Engineer: The target is the ribonuclease P protein component from unclassified Gammaproteobacteria.

Target sequence: MIPSSNISFDRVIEKGHLLSNEYYKLFYIFKNNGTCRLGISLPKAAITKAHDRNRLKRVIRNSMDSLKKEKLDLVFLLKKNRGQYLKNDDMIVRDHLIRDSKTILLKKDNDGIS

Starting antibody Fv, numbered sequentially along each chain: VH: EVQLQQSGPVLVKPGASVKISCKASGYTSTNDFMHWVRQSNGKSLEWIGRILFNPWFRSYKHNFKDKASLTVDKSSSTAYMELHSLTSEDSAVYYCARDELDYWGQGTTLTVSS VL: QAVVTQESALTTSPGETVTLTCRSSTGDVTEFYQANWVQEKPDHLFTGLIAGTSNRQPGVPARFSGSLIGDKAALTITGAQTEDEAIYFCALQLRPSTVFGGGTKLTVL

All structures and binding changes here are computed predictions, not measurements.

The first step is light-chain F32→L, in CDR-L1. What happens?

Analyst: Predicted affinity stays about the same. Neither phenylalanine nor leucine holds a steady contact with the target in this pose. Light-chain R95 picks up a hydrogen bond to target H17, but the starting design remains the current lead.

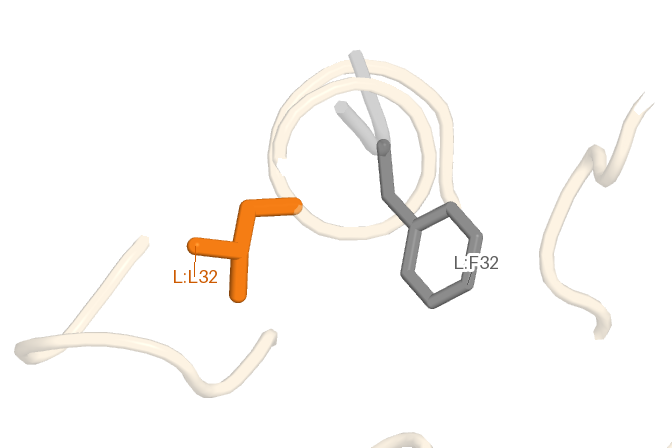
Light-chain F32→L, with the old side chain in gray overlaid on the new pose in orange; target residues, otherwise blue, are too distant to draw. Dashes in these pictures mark polar contacts in a single prediction; the description keeps to bonds found in a majority of the models.

Engineer: What about its neighbour, light-chain Y33→H?

Analyst: The modelled interaction hardly changes, so tyrosine stays. It lies against target L19, Y28, T103 and K107, whereas histidine finds no lasting partner, and light-chain Q34 also leaves target L19. Those contacts appear dispensable in this design.

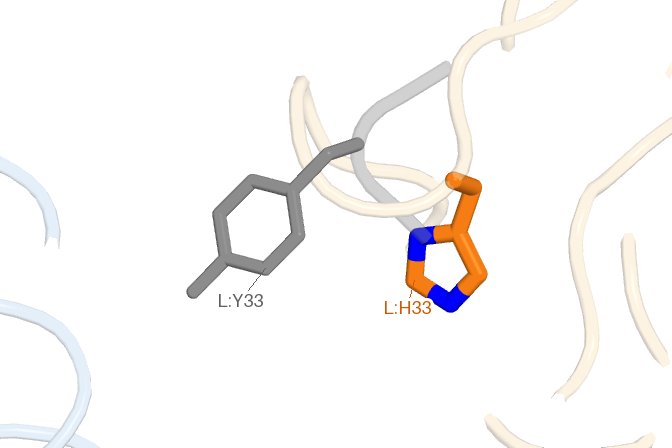
Light-chain Y33→H, with the old binder overlaid on the new pose and no target residue near enough to draw.

Engineer: And heavy-chain P55→L, in CDR-H2?

Analyst: Predicted affinity increases, making this the current lead. Proline has no steady contact, and leucine only grazes target L77. Elsewhere, heavy-chain T30 gains packing and a hydrogen bond to the backbone at target K80, while heavy-chain D32 loses its salt bridge to target K25. The benefit may be indirect, with the loop settling differently once proline's constraint is gone.

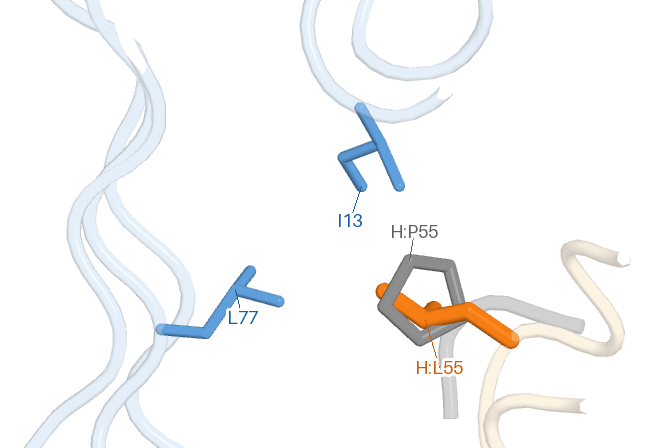
Heavy-chain P55→L with target I13 and L77.

Engineer: How does light-chain F32→Y/Q34→H fare?

Analyst: It makes little predicted difference and isn't kept. In the current lead, light-chain F32 now rests on target helix residues T103, L106 and K107; tyrosine retains T103 and K107. Glutamine and histidine at light-chain 34 both just skim target L18, L19 and S20.

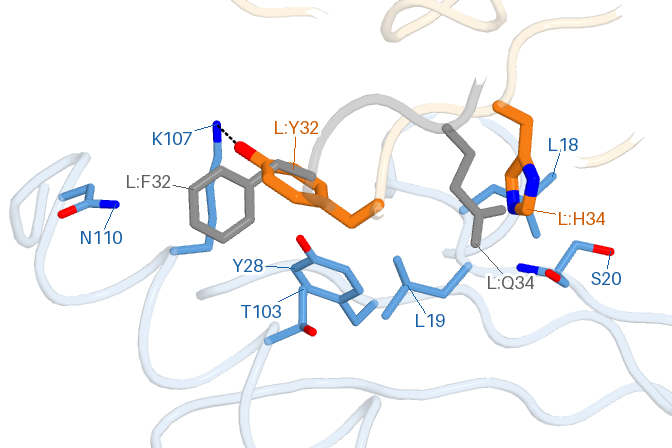
Light-chain F32→Y/Q34→H with target L18, L19, S20, Y28, T103, K107 and N110.

Engineer: What comes of heavy-chain T28→D/E100→D, in CDR-H1 and CDR-H3?

Analyst: A large predicted loss, so both are dropped. Heavy-chain T28 ordinarily sits against target K80, and heavy-chain E100 forms a salt bridge with target K79. The variant cannot be placed reliably. The shorter aspartate might fail to reach K79, but neither replacement can be blamed separately.

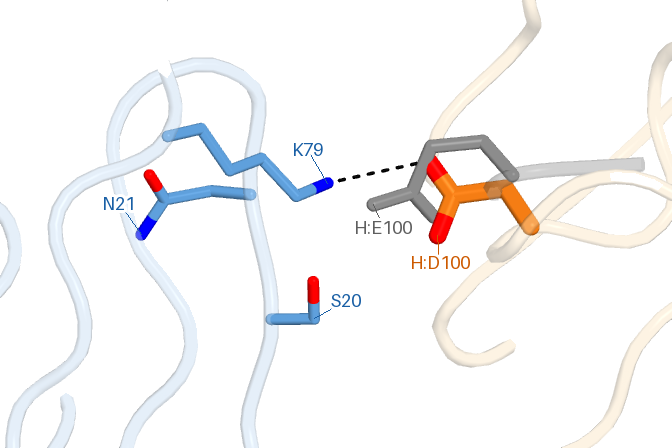
Heavy-chain E100→D with target S20, N21 and K79.

Engineer: Back in CDR-H2, what does heavy-chain F57→L do?

Analyst: Computed affinity holds level, and the current lead stands. Leucine covers the same target helix residues as phenylalanine, F9, D10 and I13, suggesting that the ring is optional. Heavy-chain N31 gains a hydrogen bond to the target S41 backbone, while heavy-chain T30 loses its bond to target K80.

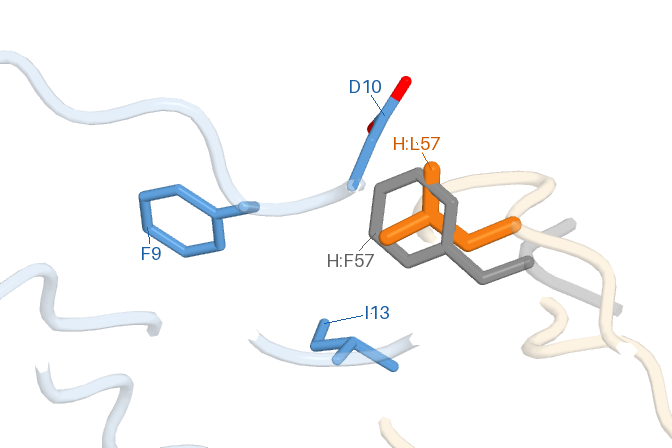
Heavy-chain F57→L with target F9, D10 and I13.

Engineer: And heavy-chain L55→I?

Analyst: That is expected to be neutral, so leucine stays. Isoleucine trades a glancing contact with target L77 for packing against target F9. Heavy-chain F57 shifts from target F9 to E14, and some contacts with target K80 disappear. These exchanges may cancel out.

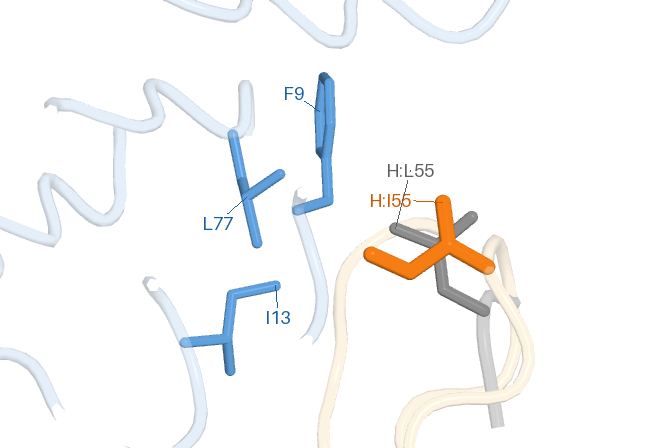
Heavy-chain L55→I with target F9, I13 and L77.

Engineer: What about heavy-chain D99→W, in CDR-H3?

Analyst: The modelled interaction gets much weaker, and aspartate is retained. It forms salt bridges with target K25 and K79. The tryptophan variant has no trustworthy pose, but removing the negative charge and adding a bulky ring beside those lysines plausibly explains the loss.

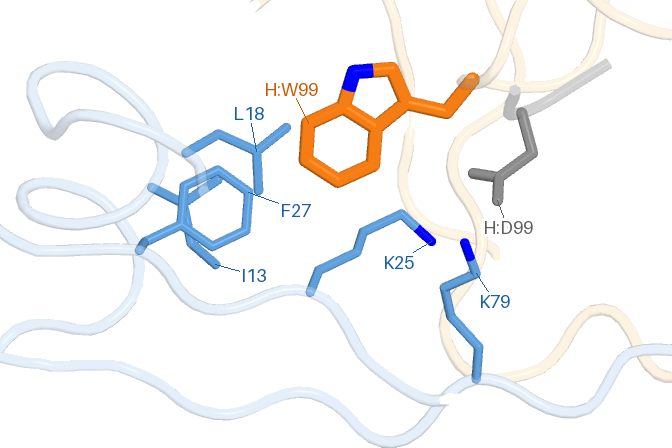
Heavy-chain D99→W with target I13, L18, K25, F27 and K79.

Engineer: In CDR-H1, how does heavy-chain N31→Y turn out?

Analyst: Predicted affinity decreases, so it is set aside. Asparagine hydrogen-bonds to target S41 and the L78 backbone, nestling against L77 and L78. Tyrosine keeps S41, L77 and a bond from its own backbone to target K25, and reaches target P43, but loses L78. The added packing apparently cannot make up for the small amide's fit against that strand.

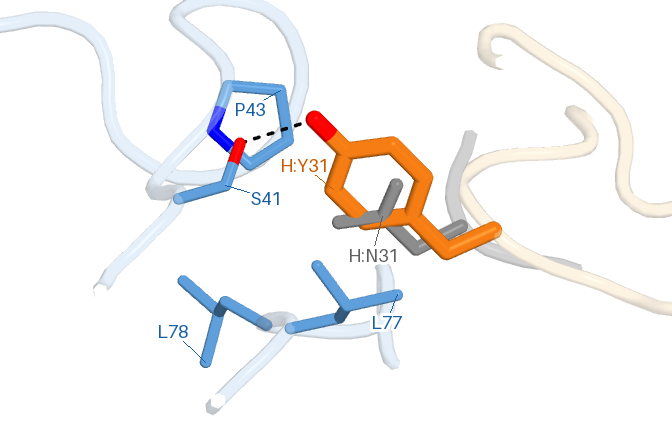
Heavy-chain N31→Y with target S41, P43, L77 and L78.

Engineer: And heavy-chain N54→D, in CDR-H2?

Analyst: No real change is predicted, and the current lead stays. Either residue only brushes target P43. Heavy-chain D32 regains its salt bridge with target K25, and heavy-chain R50 bonds to the target I13 backbone, without evident benefit.

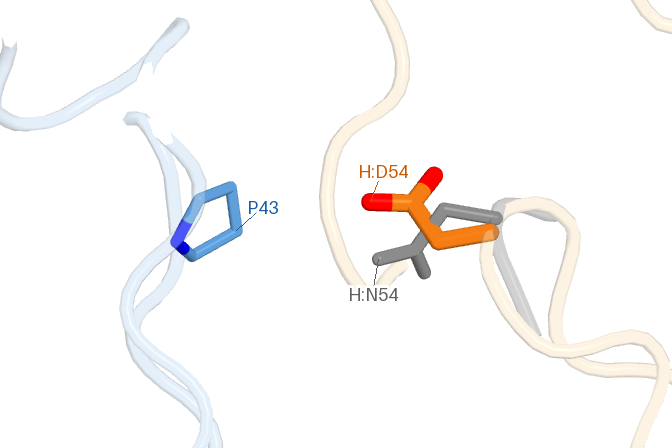
Heavy-chain N54→D with target P43.

Engineer: What does heavy-chain L52→Y do in the same loop?

Analyst: It is expected to hurt badly and isn't adopted. Leucine makes a hydrophobic contact with target L77. With tyrosine the pose is too uncertain to read, though its size or polar hydroxyl could be hard to accommodate there.

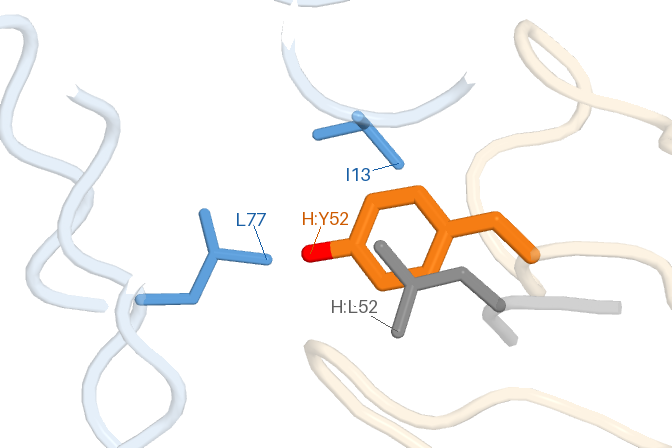
Heavy-chain L52→Y with target I13 and L77.

Engineer: Suppose a step combines heavy-chain N31→Y/light-chain F32→L?

Analyst: The predicted loss is large, beyond that of the tyrosine alone, and neither is kept. Heavy-chain Y31 again gives up target L78. Light-chain L32 merely grazes target K107, where phenylalanine covers T103, L106 and K107. Leucine is neutral in the first step, with that position out of contact, so the ring may matter once it meets this helix.

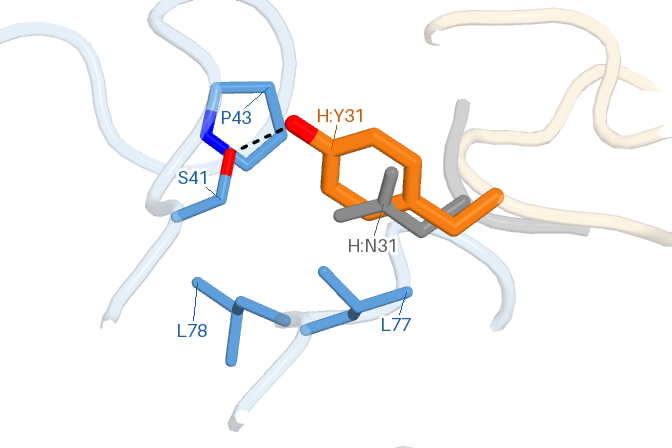
Heavy-chain N31→Y in the paired variant, with target S41, P43, L77 and L78.

Engineer: And heavy-chain N31→L by itself?

Analyst: Predicted affinity decreases sharply, so asparagine stays. No dependable pose emerges. Leucine is similar in size, but its side chain cannot hydrogen-bond to target S41 or L78, which suggests that this site needs polar groups.

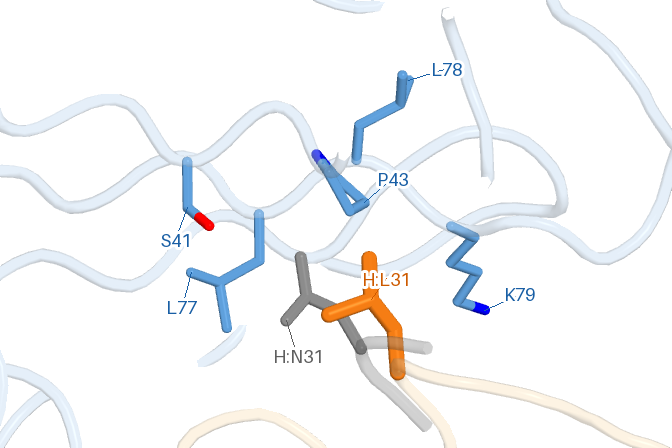
Heavy-chain N31→L with target S41, P43, L77, L78 and K79.

Engineer: What about light-chain P96→G, in CDR-L3?

Analyst: The modelled interaction gets stronger, and this becomes the current lead. Proline scarcely reaches target E14, whereas glycine forms a backbone-to-backbone hydrogen bond with target G16. Glycine brings flexibility and the backbone NH that proline lacks, either of which could allow that pairing. The heavy-chain R58 backbone also gains a bond to target E14.

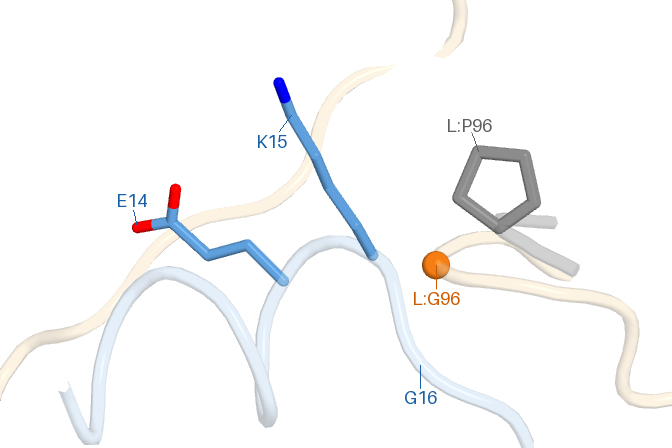
Light-chain P96→G with target E14, K15 and G16.

Engineer: How does heavy-chain R50→F, in CDR-H2, compare?

Analyst: It brings a predicted loss, so arginine remains. Arginine lightly touches target I13 and F27, while phenylalanine settles against I13. The bond from heavy-chain R58 to target E14 goes, and light-chain R95 swaps packing on target G16 for a bond to H17. These contacts don't clearly explain the decline.

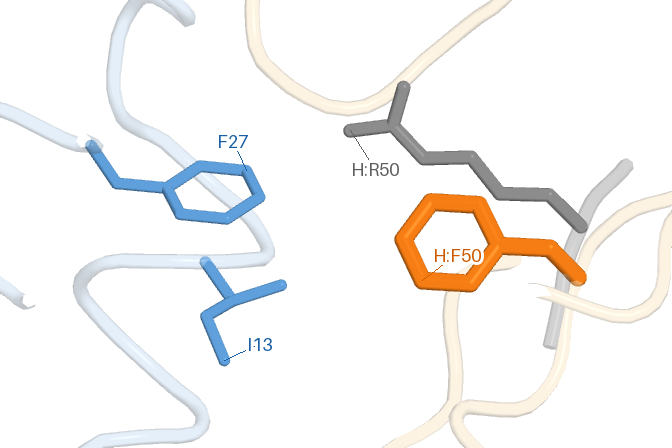
Heavy-chain R50→F with target I13 and F27.

Engineer: And light-chain Q34→Y, in CDR-L1?

Analyst: Predicted affinity is essentially unchanged, and glutamine stays. It now lies against target L19 and hydrogen-bonds to the S20 backbone. Tyrosine does both and adds packing on S20, perhaps offset by lost bonds from heavy-chain R58 to target E14 and light-chain G96 to target G16.

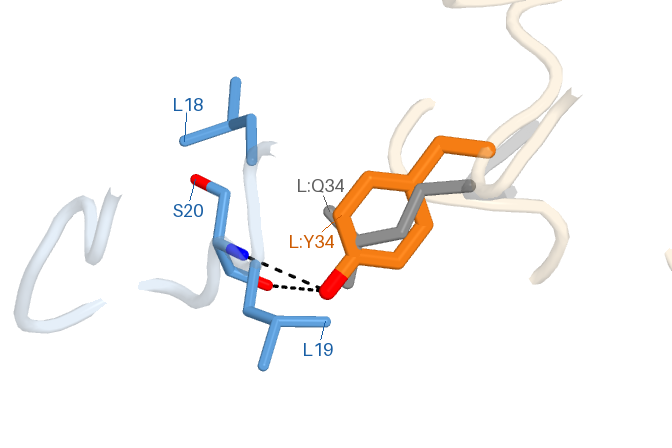
Light-chain Q34→Y with target L18, L19 and S20.

Engineer: What happens with heavy-chain L52→F/F57→I, both in CDR-H2?

Analyst: There is a predicted gain, and both join the current lead. Heavy-chain F52 keeps the contact with target L77, while heavy-chain I57 covers target D10, I13 and E14 instead of F9, D10 and I13. Heavy-chain F33 gains packing on target I13, heavy-chain R50 bonds to that residue's backbone, and light-chain E31 meets target T103. Heavy-chain R58 loses its bond to target E14, and heavy-chain D99 its bridge to target K79.

Neither replacement can be credited alone. Still, the acceptance of phenylalanine at heavy-chain 52 hints that tyrosine's trouble is its hydroxyl, or that a ring needs the smaller neighbour at 57.

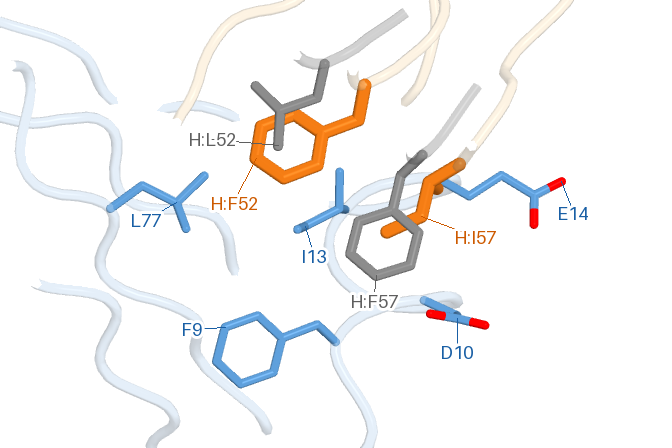
Heavy-chain L52→F/F57→I with target F9, D10, I13, E14 and L77.

Engineer: Which design comes out best overall?

Analyst: The one carrying heavy-chain L52→F/P55→L/F57→I and light-chain P96→G. Its predicted affinity is far above the starting design's, and its interface is modelled with confidence.

Final sequence: VH: EVQLQQSGPVLVKPGASVKISCKASGYTSTNDFMHWVRQSNGKSLEWIGRIFFNLWIRSYKHNFKDKASLTVDKSSSTAYMELHSLTSEDSAVYYCARDELDYWGQGTTLTVSS VL: QAVVTQESALTTSPGETVTLTCRSSTGDVTEFYQANWVQEKPDHLFTGLIAGTSNRQPGVPARFSGSLIGDKAALTITGAQTEDEAIYFCALQLRGSTVFGGGTKLTVL

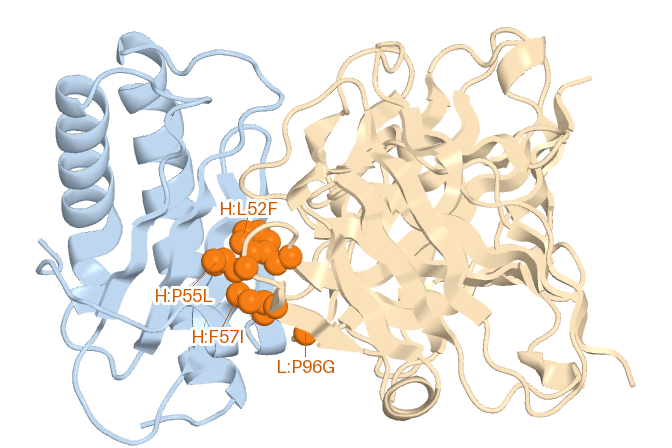
The whole final complex, with the target pale blue, the binder pale orange and side chains that differ from the start as orange spheres.

Engineer: So what does this target want from a binder?

Analyst: The predictions favor a small hydrogen-bonding amide at heavy-chain 31, facing target S41 and L78, and acidic heavy-chain D99 and E100, facing target K25 and K79. Hydrophobic heavy-chain F33, F52 and I57 cover the patch around target I13, F27 and L77, and arginine is preferred to phenylalanine at heavy-chain 50.

An aromatic ring at light-chain 32 appears to suit the target helix around T103 and K107, while light-chain R95 and G96 bond to the target backbone at K15 and G16. Light-chain 33 and 34 and heavy-chain 54 tolerate the replacements tried.

The predictions argue against proline at heavy-chain 55, where leucine or isoleucine does better, and at light-chain 96, where glycine does. They also disfavor tyrosine or leucine at heavy-chain 31, tryptophan at heavy-chain 99, tyrosine at heavy-chain 52 and the heavy-chain T28→D/E100→D pair.